# Redesigning a three-helix minibinder against a STAS/SEC14 domain protein

The target is a STAS/SEC14 domain-containing protein from Verrucomicrobiota, and the sequence below may be one domain of it. The binder is a 94-residue helical minibinder. All structures and outcomes here are computed, not measured, so real binding could differ from what the models predict.

Target sequence: MPYKTEWRNRGVCWTYTGTVSGEDILKSNLDIYGDERFDDLKYQIVNLLEAEKIEVSERHMQKVAHLDAAAARTNKRVRVAVVAADKDARLLHELYVKHLSDGGWTSKLFDSIESAEAWVK

Starting binder sequence: MSRAARRRAAFSAGDPRAIREVDEFVRKWARAMAENAAEVASAEAYAIGIEYLPPIVTARFGLSREEVRRVIRRLEREDPVLRRILREVYRASQ

Here is the predicted structure of the unmutated complex.
Amino acid sequence: MPYKTEWRNRGVCWTYTGTVSGEDILKSNLDIYGDERFDDLKYQIVNLLEAEKIEVSERHMQKVAHLDAAAARTNKRVRVAVVAADKDARLLHELYVKHLSDGGWTSKLFDSIESAEAWVK
Amino acid sequence: MSRAARRRAAFSAGDPRAIREVDEFVRKWARAMAENAAEVASAEAYAIGIEYLPPIVTARFGLSREEVRRVIRRLEREDPVLRRILREVYRASQ
């Protein structure tokens, strides 16, 4: 599996490694929507720092954003912290935010885990 | 036994509380997906609801694809509001 899911107190962290596809990002998000812990979740950390390559199409990012926007209607106050230094990850995050409807979730990009953790508290 | 397995067992035994939990969850997610898709006015957003609602239900309750399908069909018969939502989703996903 190119990602690991770590549940925390009212939070979840994904760490991606290797080549990350849009299907990987989609599956990692779907893994948590059926989980009871999602109902009271307050943050998500998307750690892409260890990813070797990000091969995610705009279409896949649009799918993920639509799923997250729907999920936001069931749990409105989730902070999404994306952690990446790579230019490609920044562009993907911009596409994600573009397609994310106003459902109460806030998504921000960080270049370190420490800054992301401080922001989600 | 996992929480999903316990939930499926109660549902299969006909426990009214277990059935209500499944029904409420299906209604909540179907509405969330349809409302989001209507706000963005996107056939692809509607199509995402059709593709991913069943596996989300399966993950929560351990129900098979066929069991989820039967729940959705039953709710369509019994709940006019949900029926209208799901028919809109199917039509708009074209």

The target site is mostly helical and has three kinds of surface. One is greasy: Leu26, Leu30, Tyr33 and Leu67. One is small and flat: Ala69, Ala70 and Ala71, with Thr74 beside them. The third is charged, with acidic Glu36 and Asp39 in one area and basic Arg59, Lys63 and Arg73 in another.

The starting binder meets all three. In helix 1, Arg3 and Arg7 form salt bridges with target Glu36. In helix 2, Trp29 and Met33 cover the small residues, while Glu35 and Glu39 pair with target Arg73. In helix 3, Glu44 pairs with target Arg59, Ile48 and Tyr52 sit on the greasy patch, and Arg60 reaches target Asp39 and the backbone of Gly34 and Asp35.

Each mutant below is compared with the current lead, which at first is this starting binder.

## N36H + I56Y + A59G

Asn36, in helix 2, hydrogen-bonds to the backbone of target His66 and rests on Ala69 and Ala70. Ile56, in helix 3, covers target Leu30 and Tyr33. Ala59, also in helix 3, only grazes target Gly34.

This mutant is predicted to be beneficial and becomes the current lead. His36 still hydrogen-bonds to target His66 and now stacks against it, while Tyr56 keeps both of Ile56's partners. A likely reason is the added aromatic surface at 36 and 56, though the three edits are not separated.

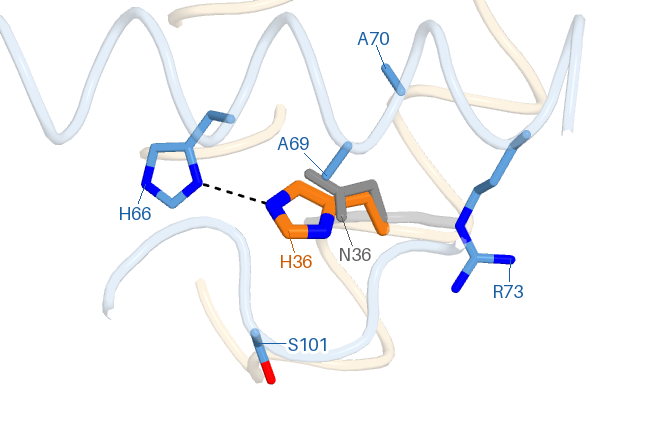
Close-up of N36H, with the old side chain in gray, the new one in orange, and target His66, Ala69, Ala70, Arg73 and Ser101 in blue. The close-ups each come from a single predicted structure, whose polar contacts are dashed; a bond that most other predictions lack is treated as absent in the text.

## A32P + H36E + Y56M

Ala32, in helix 2, lies against target Ala70 and Arg73. His36 bonds to and covers target His66, and Tyr56 covers target Leu30 and Tyr33.

The mutant scores far below the current lead, which stays. Glu36 does gain a salt bridge with target Arg73 and a hydrogen bond to Ser101, and Met56 keeps its partners. However, Arg60 loses its salt bridge with target Asp39, and Met33 leaves Ala70. Proline fits poorly inside a helix, so A32P may be disturbing helix 2.

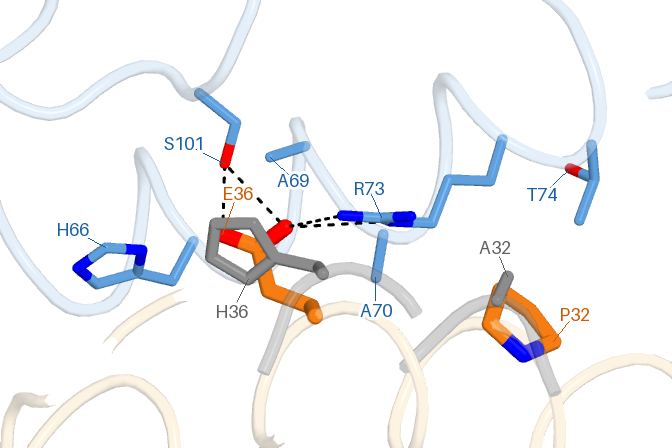
Close-up of H36E and A32P, with target His66, Ala69, Ala70, Arg73, Thr74 and Ser101.

## E35Y + Y56H + R60Y

Glu35 forms a salt bridge with target Arg73. Tyr56 covers Leu30 and Tyr33, and Arg60 pairs with Asp39 while bonding to the backbone of Gly34 and Asp35.

This combination is expected to reduce affinity strongly, so the current lead stays. Tyr60 finds no lasting partner, Tyr35 touches Arg73 without a charge pair, and His56 shifts to target Gly34. The salt bridges from binder Arg3 and Arg7 to target Glu36 vanish too. Loss of charge pairing is the probable cause.

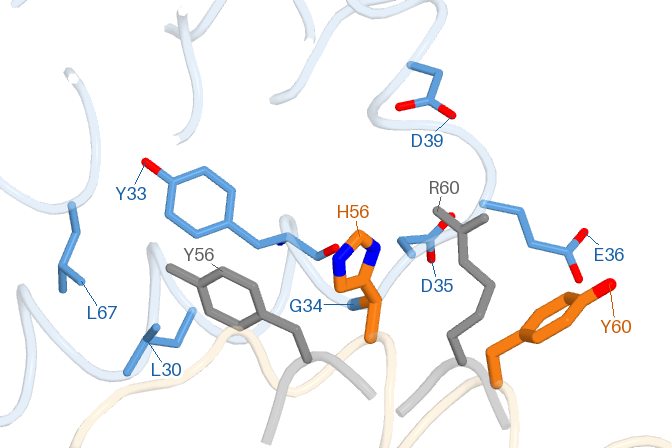
Close-up of Y56H and R60Y, with target Leu30, Tyr33, Gly34, Asp35, Glu36, Asp39 and Leu67.

## R7H + A32L + G59P

Arg7, in helix 1, pairs with target Glu36. Ala32 sits on Ala70 and Arg73, and Gly59 grazes Gly34.

In silico, the mutant underperforms the current lead by a wide margin and is dropped. His7 and Pro59 make no lasting contact, and Leu32 trades Ala70 for Thr74. Binder Met33 also leaves Ala70. The larger side chain at 32 may crowd a tight spot, but the lost charge pair and the new proline could matter as much.

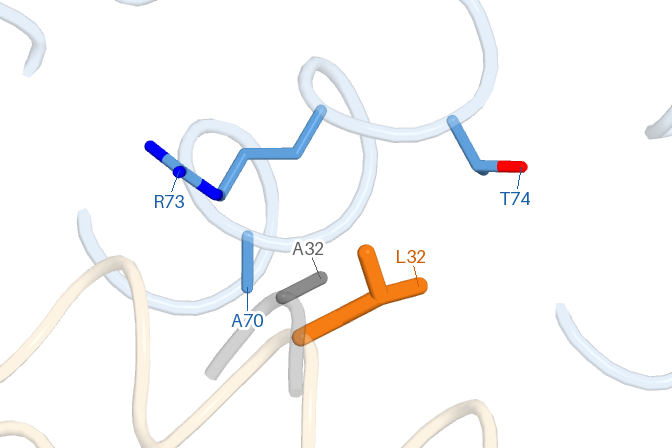
Close-up of A32L, with target Ala70, Arg73 and Thr74.

## A32Q + Y52E + R60Y

Ala32 lies on target Ala70 and Arg73. Tyr52, in helix 3, covers Leu30 and Leu67, and Arg60 holds Asp39 and the nearby backbone.

The prediction is strongly deleterious, and the current lead stays. The binder shifts on the target. Glu52 gains a salt bridge with Lys63 but loses Leu30, Tyr60 touches nothing lasting, and both helix 1 salt bridges to Glu36 disappear. A charged group probably suits the leucines less well than an aromatic ring does.

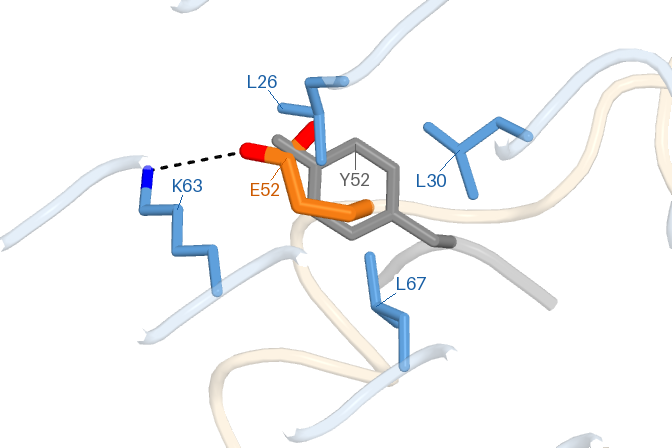
Close-up of Y52E, with target Leu26, Leu30, Lys63 and Leu67.

## K28E + H36Y + Y56M

Lys28, in helix 2, rests on target Thr74. His36 bonds to and stacks on His66, and Tyr56 covers Leu30 and Tyr33.

By the score this mutant is far inferior, so nothing is carried forward. All three new residues keep contacts: Glu28 with Thr74, Met56 with Leu30 and Tyr33, and Tyr36 with His66 and Ala69, plus a hydrogen bond to the backbone of His99. Nearby, binder Ala45 loses His66 and Ile48 loses Leu67. Tyrosine's extra bulk at 36 may be pushing helix 3 away.

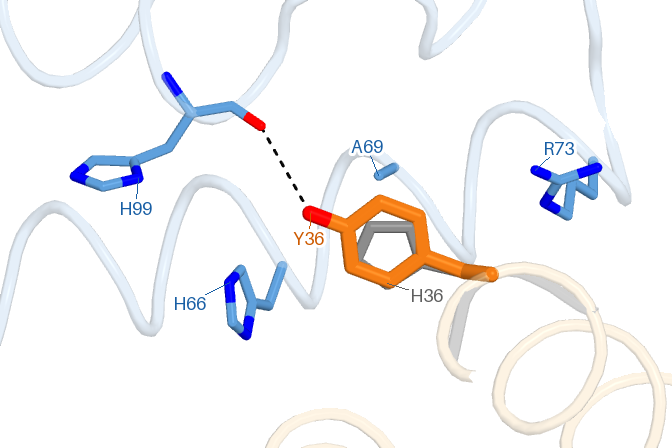
Close-up of H36Y, with target His66, Ala69, Arg73 and His99.

## M33Q + E35V + Y52Q

Met33, in helix 2, covers target Ala70. Glu35 pairs with Arg73, and Tyr52 covers Leu30 and Leu67.

Predicted affinity falls sharply, and the current lead stays. The new residues touch the same neighbors as the old ones, so the contact pattern alone does not explain the drop. What changes is the chemistry: two greasy or aromatic side chains become polar, and the charge facing Arg73 is gone.

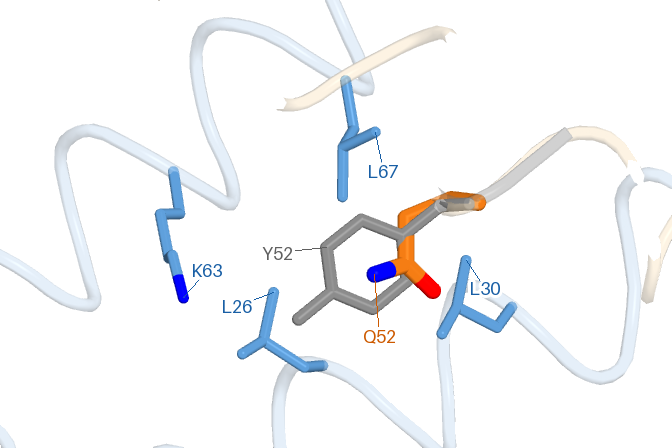
Close-up of Y52Q, with target Leu26, Leu30, Lys63 and Leu67.

## E35Q + E44W + Y52K

Glu35 pairs with target Arg73, and Glu44, in helix 3, pairs with Arg59. Tyr52 covers Leu30 and Leu67.

This one is predicted to be neutral, level with the current lead, which is kept. Gln35 still touches Arg73, and Lys52 still lies along both leucines. Trp44 spreads over Arg59, Gln62, Lys63 and His66. That broad new contact may offset the two lost salt bridges.

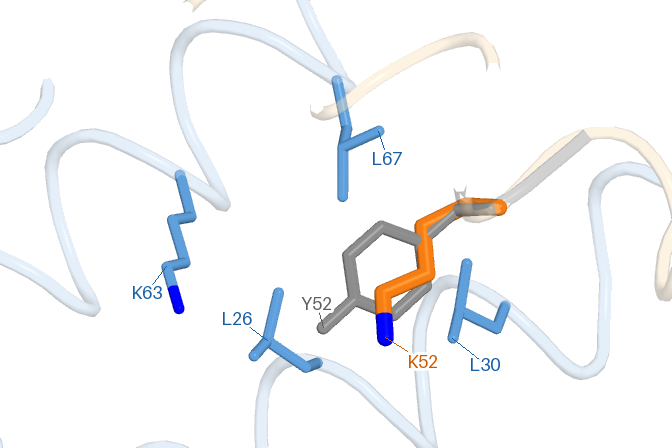
Close-up of Y52K, with target Leu26, Leu30, Lys63 and Leu67.

## R7K + S12A + P55E

Arg7 pairs with target Glu36. Ser12, in helix 1, and Pro55, in helix 3, have no lasting contact with the target.

The mutant outperforms the current lead in silico and replaces it. Lys7 keeps the salt bridge with Glu36, Ala12 still touches nothing, and Glu55 only brushes Leu30. The contacts therefore explain little of the gain. Alanine and glutamate favor helices more than serine and proline do, so a steadier binder is a reasonable guess.

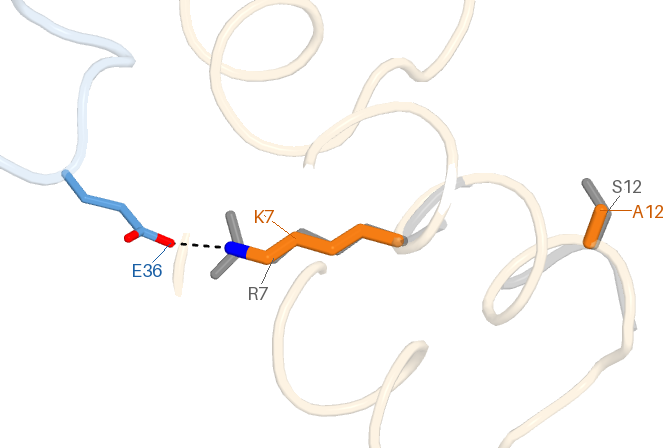
Close-up of R7K and S12A, with target Glu36.

## Y52A + E55P + Y56L

In the new lead, Tyr52 covers target Leu26, Leu30 and Leu67. Glu55 brushes Leu30, and Tyr56 covers Leu30 and Tyr33.

The result scores far below the current lead, which remains in place. Ala52 hardly reaches the leucines, and Pro55 loses its faint contact. Leu56 keeps both of Tyr56's partners, but Ile48 lets go of Leu67. The likely cost is lost greasy surface at 52, with a helix-unfriendly proline as a second suspect.

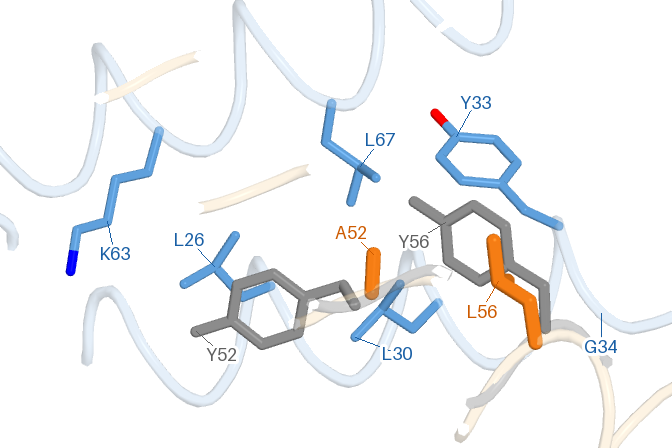
Close-up of Y56L and Y52A, with target Leu26, Leu30, Tyr33, Gly34, Lys63 and Leu67.

## W29L + E35Y + Y52N

Trp29, in helix 2, spans target Tyr33, Phe38, Ala71 and Thr74. Glu35 pairs with Arg73, and Tyr52 covers the three leucines.

A large loss of affinity is expected, and the current lead stays. Leu29 keeps only a faint touch on Thr74, Tyr35 has no charge for Arg73, and Asn52 drops Leu26. Leucine is probably too small to cover what tryptophan covers, although the other two edits also remove favorable chemistry.

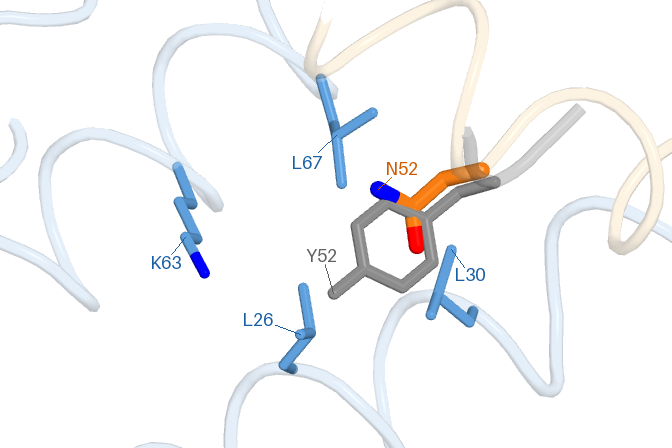
Close-up of Y52N, with target Leu26, Leu30, Lys63 and Leu67.

## E35D + Y52I + E55L

Glu35 pairs with target Arg73, Tyr52 covers the three leucines, and Glu55 brushes Leu30.

The model rates this mutant strongly deleterious, and it is not carried forward. Asp35 still touches Arg73 but no longer forms the salt bridge, which fits its shorter side chain. Ile52 loses Leu26, Leu55 adds nothing beyond a brush with Leu30, and Met33 leaves Ala70.

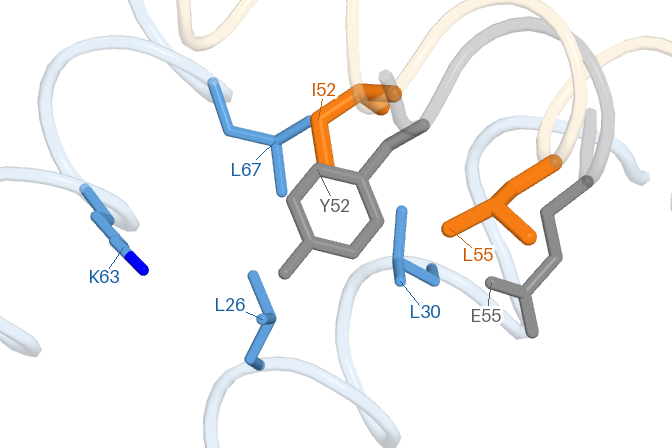
Close-up of Y52I and E55L, with target Leu26, Leu30, Lys63 and Leu67.

## F25T + E44Q + Y52M

Phe25, in helix 2, lightly touches target Tyr33 and Gly34. Glu44 pairs with Arg59, and Tyr52 covers the three leucines.

Against the current lead, the mutant is far inferior by the score, so the lead stays. Thr25 touches nothing lasting, Gln44 swaps the salt bridge for a hydrogen bond to Gln62, and Met52 misses Leu26. Trp29 also loses Tyr33, and Tyr56 loses Leu30. Less aromatic surface near Tyr33 is a plausible cause.

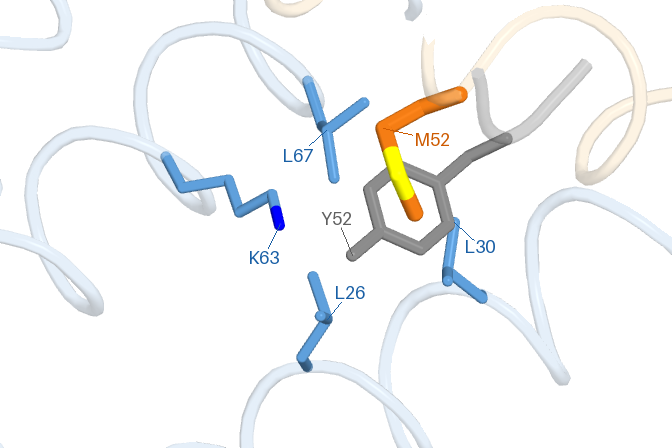
Close-up of Y52M, with target Leu26, Leu30, Lys63 and Leu67.

## M33L + I48V + Y52M

Met33 covers target Ala70. Ile48, in helix 3, covers Lys63 and Leu67, and Tyr52 covers the three leucines.

Though the edits look mild, predicted affinity drops heavily, and the current lead stays. Leu33 keeps Ala70, Val48 keeps only Lys63, and Met52 keeps Leu30 and Leu67. The smaller valine and the missing ring probably leave the greasy patch less well covered, but those small losses hardly account for so large a drop.

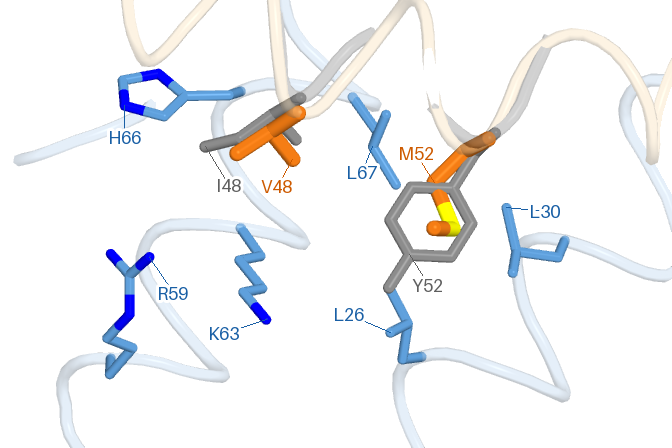
Close-up of Y52M and I48V, with target Leu26, Leu30, Arg59, Lys63, His66 and Leu67.

## R8Y + E44D + Y56I

Arg8, in helix 1, has no lasting target contact. Glu44 pairs with target Arg59, and Tyr56 covers Leu30 and Tyr33.

The outcome is predicted to be neutral, so the current lead is kept. Tyr8 touches nothing, Asp44 preserves the salt bridge, and Ile56 holds the same two neighbors. Since charge is kept at 44 and greasy surface at 56, a flat result makes sense.

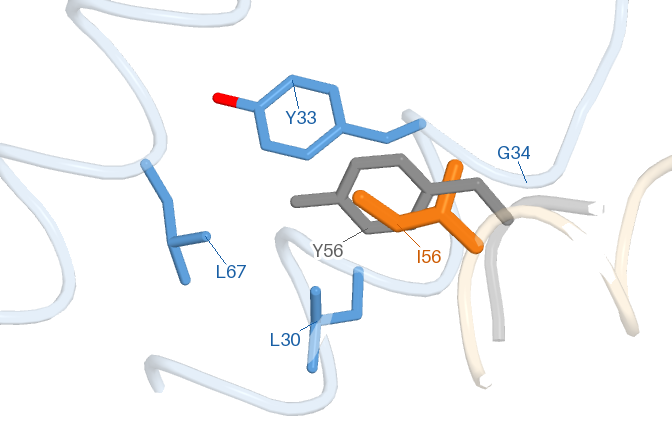
Close-up of Y56I, with target Leu30, Tyr33, Gly34 and Leu67.

## A45Y + Y52F + R60D

Ala45, in helix 3, sits against target His66. Tyr52 covers the three leucines, and Arg60 pairs with Asp39 and bonds to the backbone of Gly34 and Asp35.

This mutant ranks far below the current lead, which stays. The model cannot settle on a reliable placement for it, so its new contacts cannot be read. One likely problem is Asp60, which would bring a negative charge to a spot where the target already has Asp39.

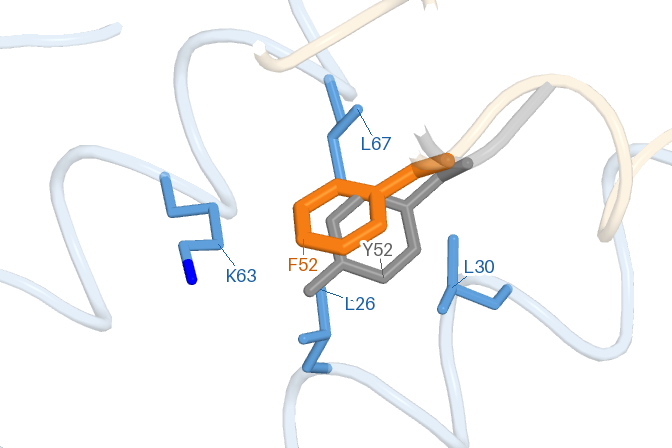
Close-up of Y52F, with the variant laid onto the earlier design's pose and target Leu26, Leu30, Lys63 and Leu67 drawn.

## R3L + K28E + A45R

Arg3, in helix 1, pairs with target Glu36. Lys28 rests on Thr74, and Ala45 sits against His66.

A steep loss of affinity is predicted, and the current lead stays. The binder adopts a different pose. Leu3 now lies against Asp35 and Glu36, Glu28 pairs with Arg73, and Arg45 bonds to His66 through its backbone while its charge sits near Lys98. Losing a positive charge beside Glu36 and adding one beside Lys98 both look unfavorable.

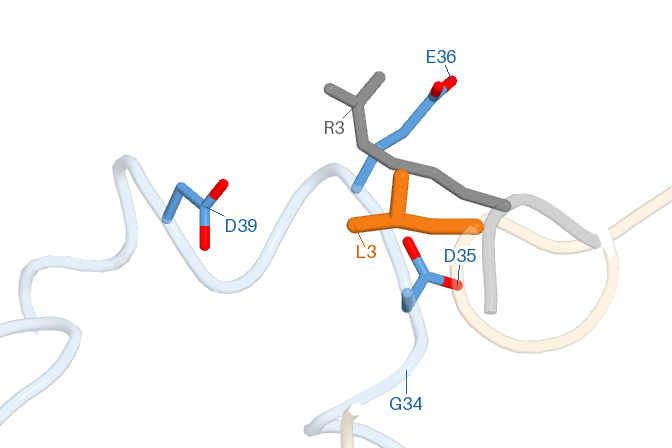
Close-up of R3L, with the old binder laid onto the new pose and target Gly34, Asp35, Glu36 and Asp39 drawn.

## K7N + E35Y + A45S

Lys7 pairs with target Glu36, Glu35 pairs with Arg73, and Ala45 sits against His66.

The mutant is predicted to be deleterious, clearly though not drastically, and the current lead stays. Asn7 loses contact with the target, Tyr35 touches Arg73 without a salt bridge, and Ser45 keeps its place on His66. The two missing charge pairs are the likeliest reason.

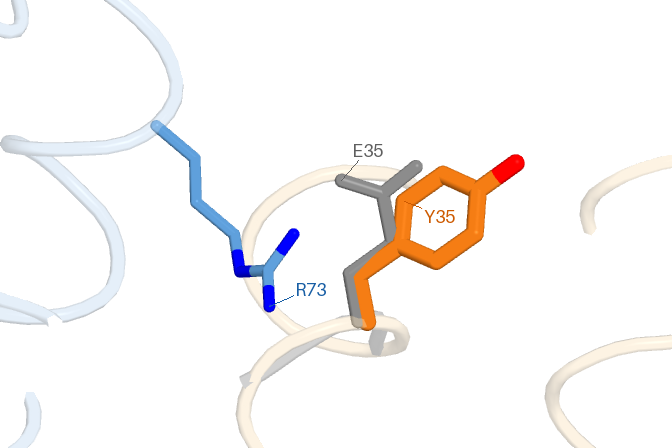
Close-up of E35Y, with target Arg73.

## The best design overall

The best design is the lead set by R7K + S12A + P55E, built on N36H + I56Y + A59G. It is predicted to be far superior to the starting binder, and its modelled interface is confident.

Final binder sequence: MSRAARKRAAFAAGDPRAIREVDEFVRKWARAMAEHAAEVASAEAYAIGIEYLPEYVTGRFGLSREEVRRVIRRLEREDPVLRRILREVYRASQ

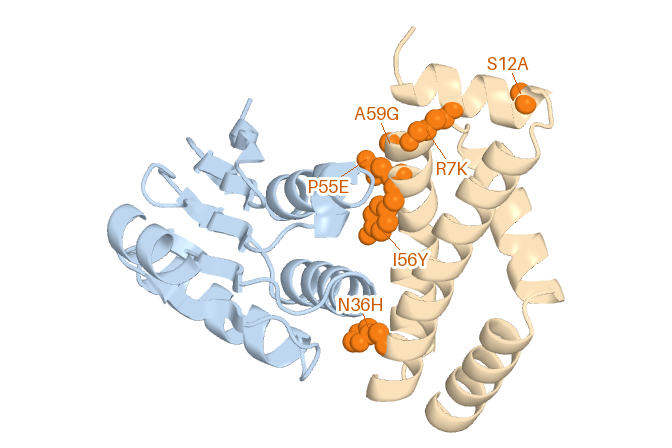
The whole final complex, with the target in pale blue, the binder in pale orange, and the side chains that differ from the start as orange spheres.

## What this target wants from a binder

The predictions favor matching each part of the site with its own chemistry. Because the edits came in threes, most of these lessons are about tendencies, not proven single effects.

Around target Leu26, Leu30 and Leu67, they favor a tyrosine at binder position 52. Glu, Gln, Ala, Asn, Ile and Met all appear in much weaker mutants, while Lys appears in a neutral one beside Trp44. Position 56 is looser: Tyr came in with a gain and Ile was neutral, while His, Met and Leu appeared only in losing combinations.

Beside the target's alanines, keep the broad Trp29, the greasy Met33 and the small Ala32. Every replacement tried at these positions came with a large predicted loss. His36 suits target His66 better than Glu or Tyr seems to.

For the charges, place Arg or Lys at position 7 and Arg at 3 to face target Glu36, and Arg at 60 to face Asp39. Glu35 and Glu39 answer Arg73, though 39 was never varied, and Gln35 was tolerated once. At 44, an acid facing Arg59 works, and Trp may substitute.

Avoid proline within the helices, acidic groups near Asp39, and positive charge near Lys98. Finally, keeping the same contacts is not enough: several mutants did so and were still predicted to bind far worse.